The target was a DUF4352 domain-containing protein from Acetobacteraceae. Its binding site combined beta strands with neighboring loops, mixing charged and hydrophobic side chains.

Target sequence: MTPAPAAAPAAVPVRAQANIPLGVTIVAKSLERGEDAVVVTVIASFDSRATNSVMLANEPTFLRYGEDQRLALRQPSENRDLRIRNGESMEGQLVFPGFLPPETREVTLDFNEGQDASDISAPGLSLRIPLPAAP

Starting 65-residue minibinder: SIEELIKERKEPSGFTDEDIEKMTMEDINELKDYVFDNYGYSPESRRLFRRLSKRYRELKREEQQ

The binder's third helix lay against target Thr51, Met55, Arg83 and Arg85, while its fourth faced the target loops carrying Asn58, Glu59 and Asp119 to Ser121. All structures and binding effects here were computed, and would need confirming by experiment.

Round 1 tried R50K and S53N on the starting design, the first baseline. Binder Arg50 had formed a salt bridge with target Glu59, and binder Ser53 had hydrogen-bonded to target Asp119 and Ser121. The thing to know about this pair is that it greatly weakened the predicted interaction. No reliable pose emerged to explain why.

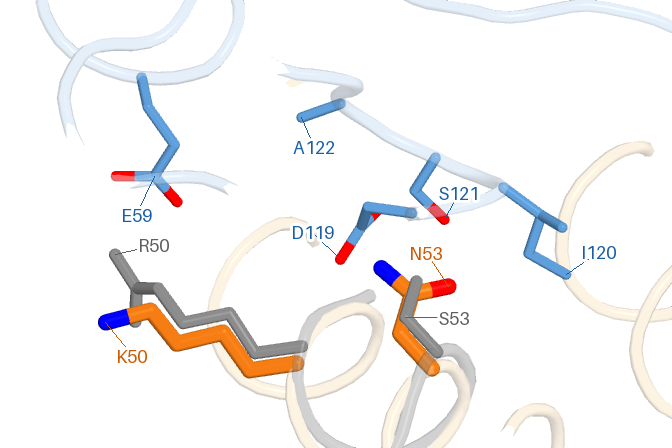
R50K and S53N overlaid on the earlier pose, with old side chains gray, new ones orange, and target residues including Glu59, Asp119 and Ser121 blue. These views use one predicted model apiece and draw its polar contacts as dashes; some don't hold up in repeat predictions, and the text doesn't count them.

Round 2 combined R50K and S53N with N29K. Binder Asn29 had hydrogen-bonded to target Thr51 and the Ala50 backbone. In terms of predicted binding, this was a long step backward. The complex was again uncertain, so Lys29 offered no evident rescue.

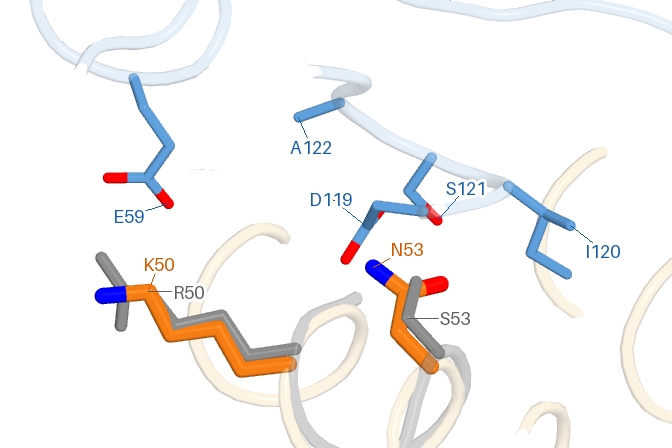
R50K and S53N overlaid near target Glu59, Asp119 and Ser121.

Round 3 made F49M and Y56A. Binder Phe49 had rested against target Met55 and Ser121, while Tyr56 touched target Ile120 and bonded to the Ala50 backbone. With both replacements, predicted binding came out far weaker, without a dependable pose. Losing two aromatic rings may have removed too much packing surface.

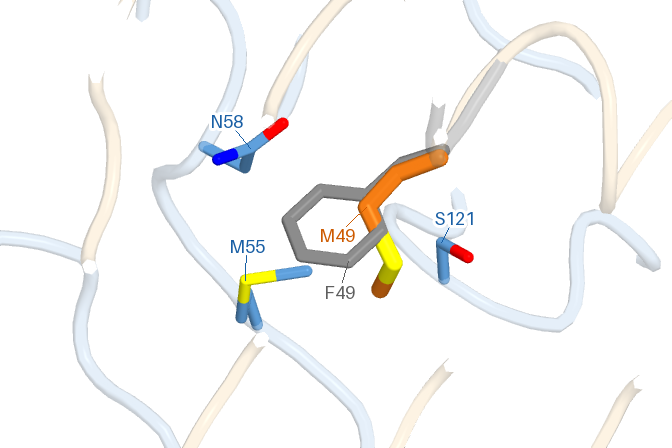
F49M overlaid near target Met55 and Ser121.

Round 4 paired K32R with G40S. Binder Lys32 had hydrogen-bonded to the target's Thr51 and its Ser53 and Ile120 backbones; Gly40, in a binder loop, had no lasting contact. Swapped into the baseline, these severely impaired modelled binding and left the placement unresolved. Arginine's broader tip might not fit, or the loop might need glycine's flexibility.

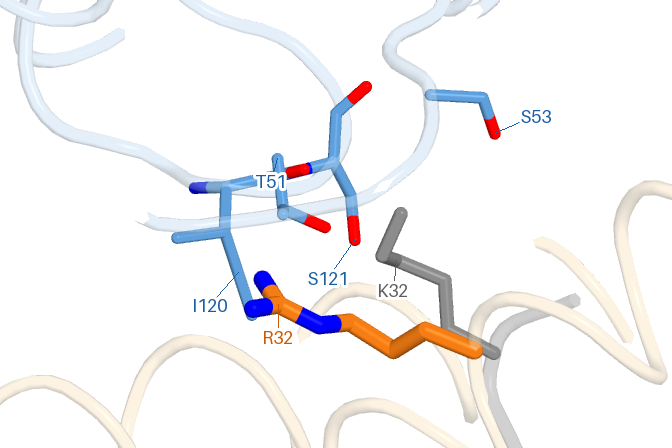
K32R overlaid near target Thr51, Ser53 and Ile120.

Round 5 tested R50N alone, replacing the binder's salt-bridge partner for target Glu59. The replacement weakened the predicted interaction. Asn50 only grazed target Glu59 and Gln115, suggesting that a short, neutral amide could not supply arginine's reach and charge.

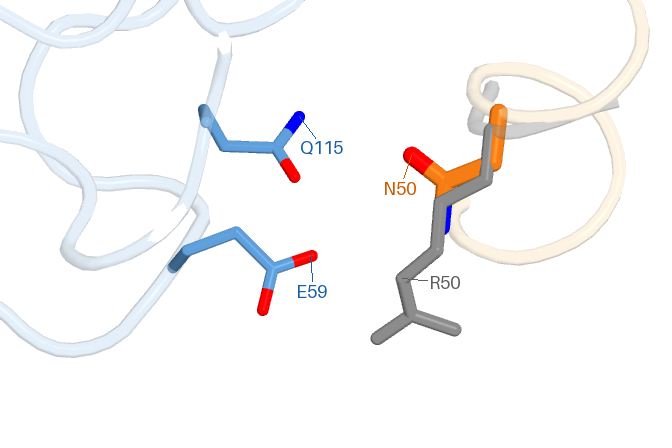
R50N beside target Glu59 and Gln115.

Round 6 introduced Y41E and S53T. The binder's loop residue Tyr41 had leaned on target Arg80 and Asp81, and its Ser53 had bonded to target Asp119 and Ser121. For computed binding, this was a major setback, with no trustworthy pose. Glutamate might have repelled target Asp81, though threonine's effect could not be separated out.

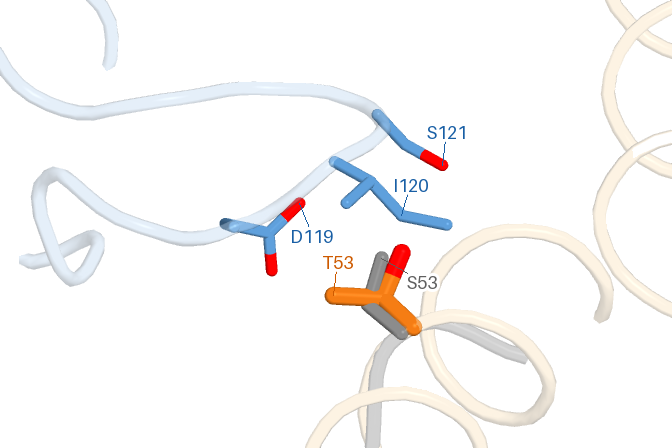
S53T overlaid near target Asp119, Ile120 and Ser121.

Round 7 brought F36L and R46I. Binder Phe36 had packed against target Met55 and Arg83, and Arg46 had hydrogen-bonded to the target's Asn58 backbone. Predicted binding came out much weaker than the baseline's, and the geometry was unclear. Isoleucine's side chain cannot donate that hydrogen bond, which may have contributed.

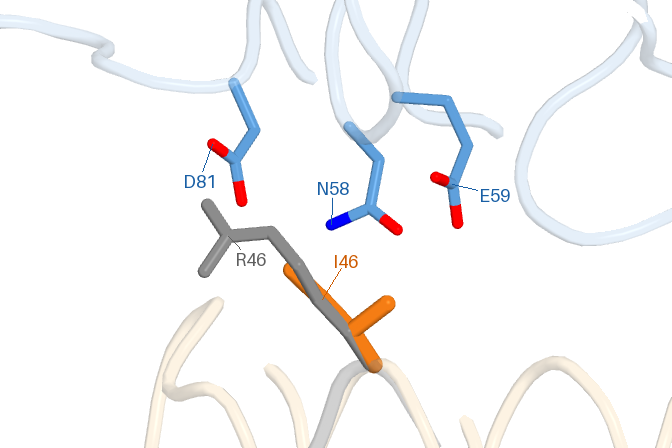
R46I overlaid near target Asn58, Glu59 and Asp81.

Round 8 tried D33E and R57N. Binder Asp33 had hydrogen-bonded to target Ser53 and paired with target Arg83, while Arg57 brushed target Asp116, Ser118 and Asp119. Placed in the baseline, the pair sharply impaired predicted binding. No convincing complex formed, though losing a positive charge beside that acidic loop was one possible cause.

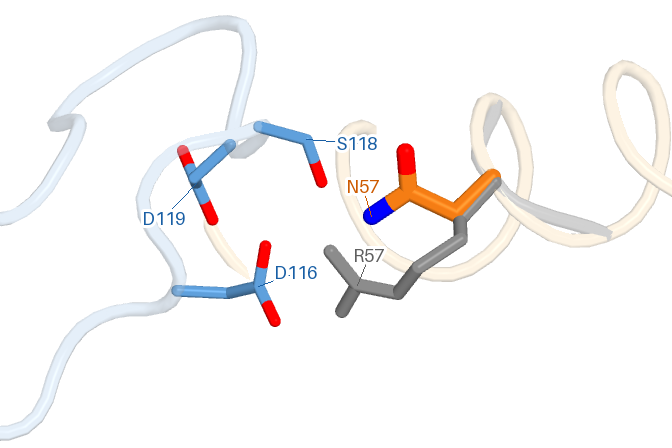
R57N overlaid near target Asp116, Ser118 and Asp119.

Round 9 combined Y41W, R46E and Y56F. The old binder residues had contacted target Arg80 and Asp81, Asn58, and Ala50 and Ile120, respectively. The upshot was a greatly weakened predicted interaction, with no settled pose. Reversing a charge near target Glu59 was a plausible culprit, but it was not tested alone.

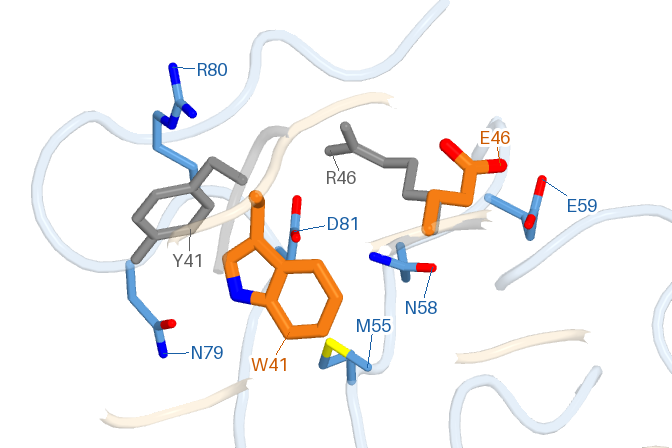
Y41W and R46E overlaid near target Asn58, Glu59, Arg80 and Asp81.

Round 10 made R46K, where the binder's arginine had bonded to the target's Asn58 backbone. In terms of predicted binding, it was an improvement, and it entered the baseline. Lys46 kept the bond and also packed against that asparagine, while binder Tyr41 gained a hydrogen bond to the target's Arg80 backbone. The slimmer cation probably fitted this loop more comfortably.

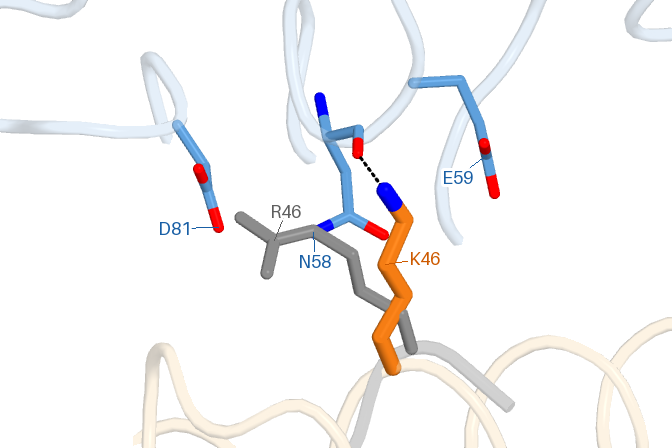
R46K beside target Asn58, Glu59 and Asp81.

Round 11 paired F36M with S53F. Binder Phe36 had covered target Met55 and Arg83, and binder Ser53 had bonded to target Asp119. Predicted binding came out stronger, and both replacements were kept. Met36 retained its predecessor's partners and added target Ser121, while Phe53 lay across target Ser118, Asp119 and Ile120. The broader packing apparently outweighed losing binder Tyr41's new hydrogen bond and a salt bridge from binder Arg57 to target Asp119, although neither replacement could be credited separately.

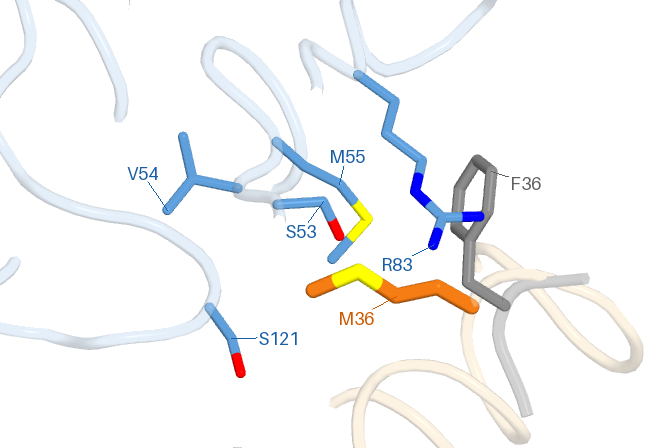
F36M beside target Met55, Arg83 and Ser121.

Round 12 tested N29L, at the binder asparagine that bonded to target Ala50 and Thr51. Swapped into the baseline, it impaired modelled binding. Leu29 touched target Ile120 instead, and binder Asp33 lost its salt bridge to target Arg83, though the binder's Met36 backbone gained a bond to that arginine. Hydrophobic contact seemed a poor substitute for the amide's hydrogen bonds.

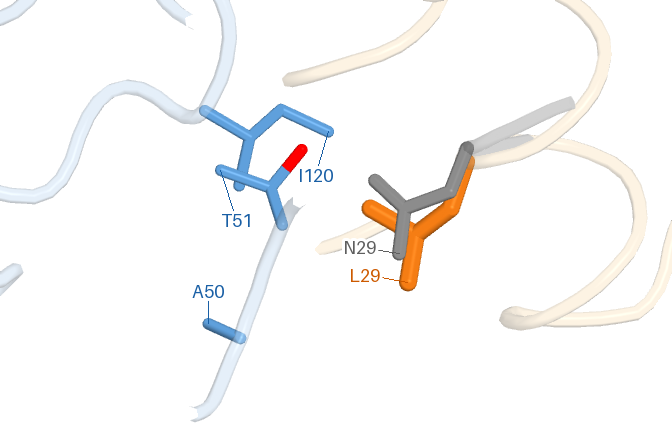
N29L beside target Ala50, Thr51 and Ile120.

Round 13 made M36E, where the binder's methionine had nestled against target Met55, Arg83 and Ser121. The main finding was a drastically weaker predicted interaction, with no credible pose. Despite the nearby arginine, partly burying a carboxylate against methionine was probably too costly.

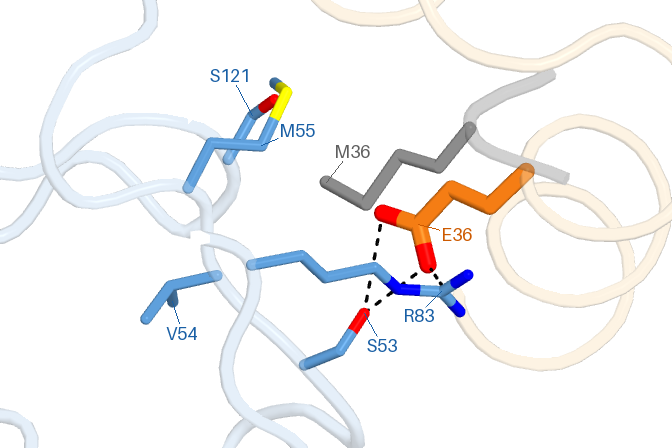
M36E beside target Met55, Arg83 and Ser121.

Round 14 tried M36F and Y41R, changing that same binder methionine and the tyrosine resting on target Arg80 and Asp81. For predicted binding, this was a step backward. Phe36 packed broadly, touching target Ser53 through Met55, Arg83 and Ser121. Arg41 formed a salt bridge with target Asp81 but sat close to target Arg80, so repulsion may have offset the added contacts.

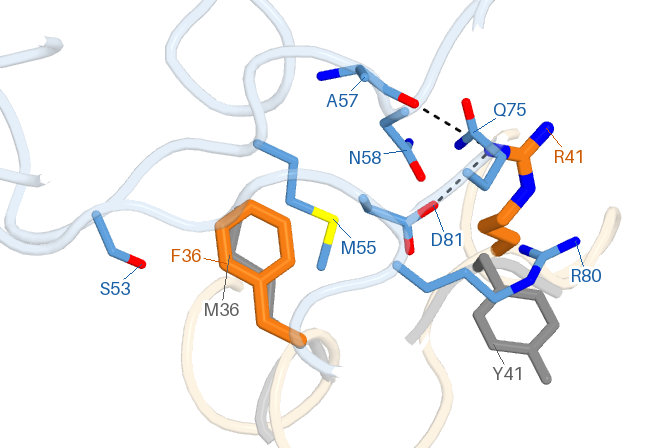
M36F and Y41R beside target Met55, Arg80 and Asp81.

Round 15 combined N29L, D33R and K46E. Binder Asn29 had engaged target Ala50 and Thr51, Asp33 target Ser53 and Arg83, and Lys46 target Asn58 and Glu59. Computed binding came out far weaker, and the binder could not be placed reliably. Both charge reversals would have brought like charges together, a likely reason.

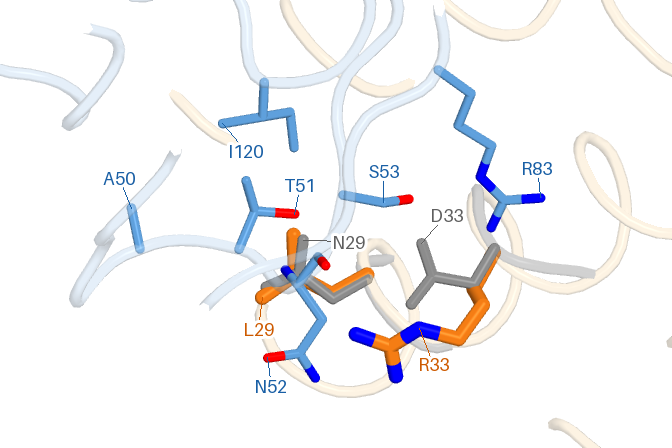
D33R and N29L overlaid near target Thr51, Ser53 and Arg83.

Round 16 introduced K46A and F53L. Binder Lys46 had contacted target Asn58 and Glu59, and Phe53 had covered target Ser118 through Ile120. Together, these badly impaired predicted binding and left the pose in doubt. The smaller side chains may have loosened the fourth helix's hold on both target loops.

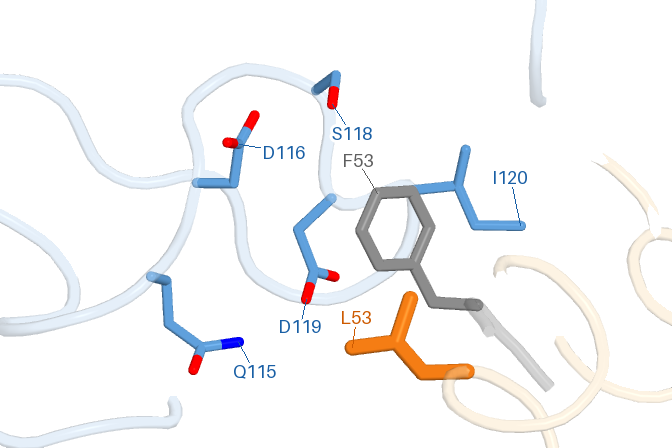
F53L beside target Ser118, Asp119 and Ile120.

Round 17 paired M36K with Y41A. Binder Met36 had touched target Met55, Arg83 and Ser121, and Tyr41 target Arg80 and Asp81. The thing to know here is that the predicted interaction weakened greatly. Lys36 still met target Met55 and Arg83 and formed a salt bridge with Asp81, but Ala41 hardly reached the target. The new ion pair apparently could not make up for lost packing or a positive charge beside target Arg83.

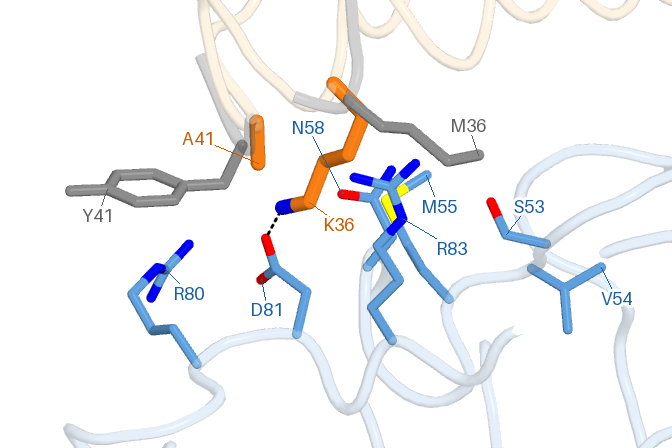
M36K and Y41A beside target Met55, Asp81 and Arg83.

Round 18 tested D37G, at the binder aspartate bridging target Arg83 and Arg85. In terms of modelled binding, it was a step down. Gly37 scarcely contacted target Arg83. The missing salt bridges were the likely cause, perhaps compounded by glycine's tendency to destabilize helices.

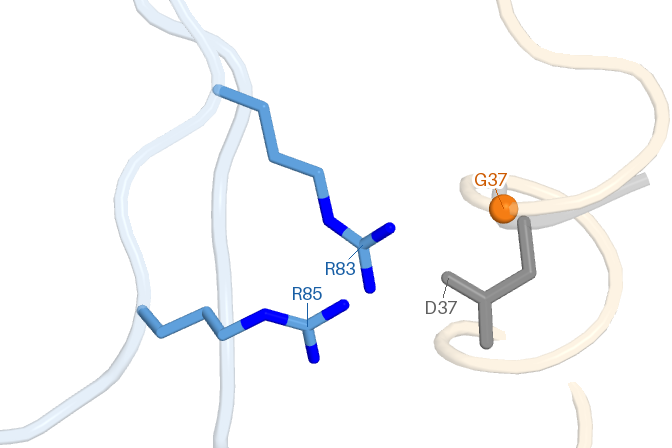
D37G beside target Arg83 and Arg85.

Round 19 combined D33E, Y41Q and F49L. Binder Asp33 had engaged target Ser53 and Arg83, Tyr41 target Arg80 and Asp81, and Phe49 target Met55 and Ser121. Predicted binding came out stronger than the baseline's, and all three were kept.

Glu33 preserved aspartate's interactions, touched target Asn52 and added a hydrogen bond to the target's Ser53 backbone. Gln41 shifted to target Met55 and Asn58, hydrogen-bonding to the latter, while Leu49 retained only target Ser121. Elsewhere, binder Lys32 gained packing against target Thr51, while binder Met36 and Lys46 lost theirs against target Ser121 and Asn58, respectively. The new hydrogen bonds may explain the gain, though no replacement was isolated. D33E had also appeared in round 8, so its accompanying changes evidently mattered.

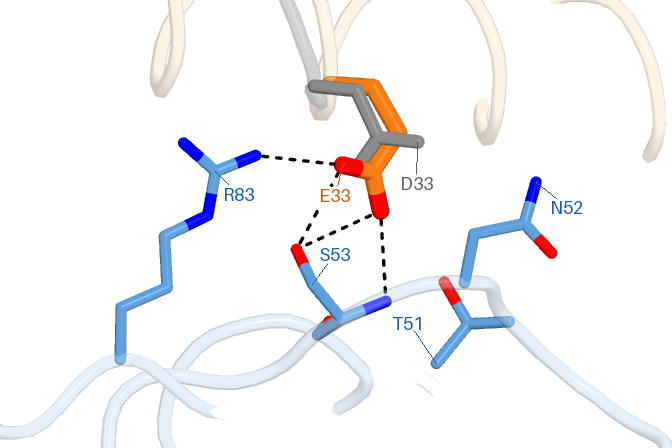
D33E beside target Asn52, Ser53 and Arg83.

That design was the best overall, carrying D33E, F36M, Y41Q, R46K, F49L and S53F. Its interface was modelled with confidence, and its predicted binding was far better than the starting design's.

Final sequence: SIEELIKERKEPSGFTDEDIEKMTMEDINELKEYVMDNYGQSPESKRLLRRLFKRYRELKREEQQ

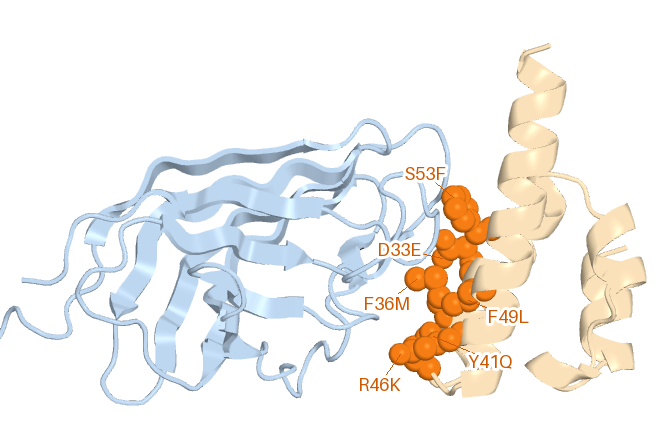
The final complex, with the target pale blue, the binder pale orange and the changed side chains as orange spheres.

On the binder's third helix, the predictions favored Asn29 and Lys32 for hydrogen bonds around target Thr51, acids at 33 and 37 facing the target's Arg83 and Arg85 patch, and uncharged, flexible Met36 against target Met55. In the binder's loop, neutral Gln41 suited target Asn58, at least alongside Glu33 and Leu49.

On the fourth helix, they favored Lys46 for target Asn58 and Glu59, with Leu49, Phe53 and Tyr56 packing along the target loop from Asp116 to Ser121. Binder Arg50 appeared worth retaining, and Arg57 ended up paired with target Asp116. The predictions argued against a charge at binder position 36, leucine at 29 and removing the acid at 37. Less certainly, since they came only in combinations, acids at binder position 46 and charged or tiny side chains at 41 were also best avoided.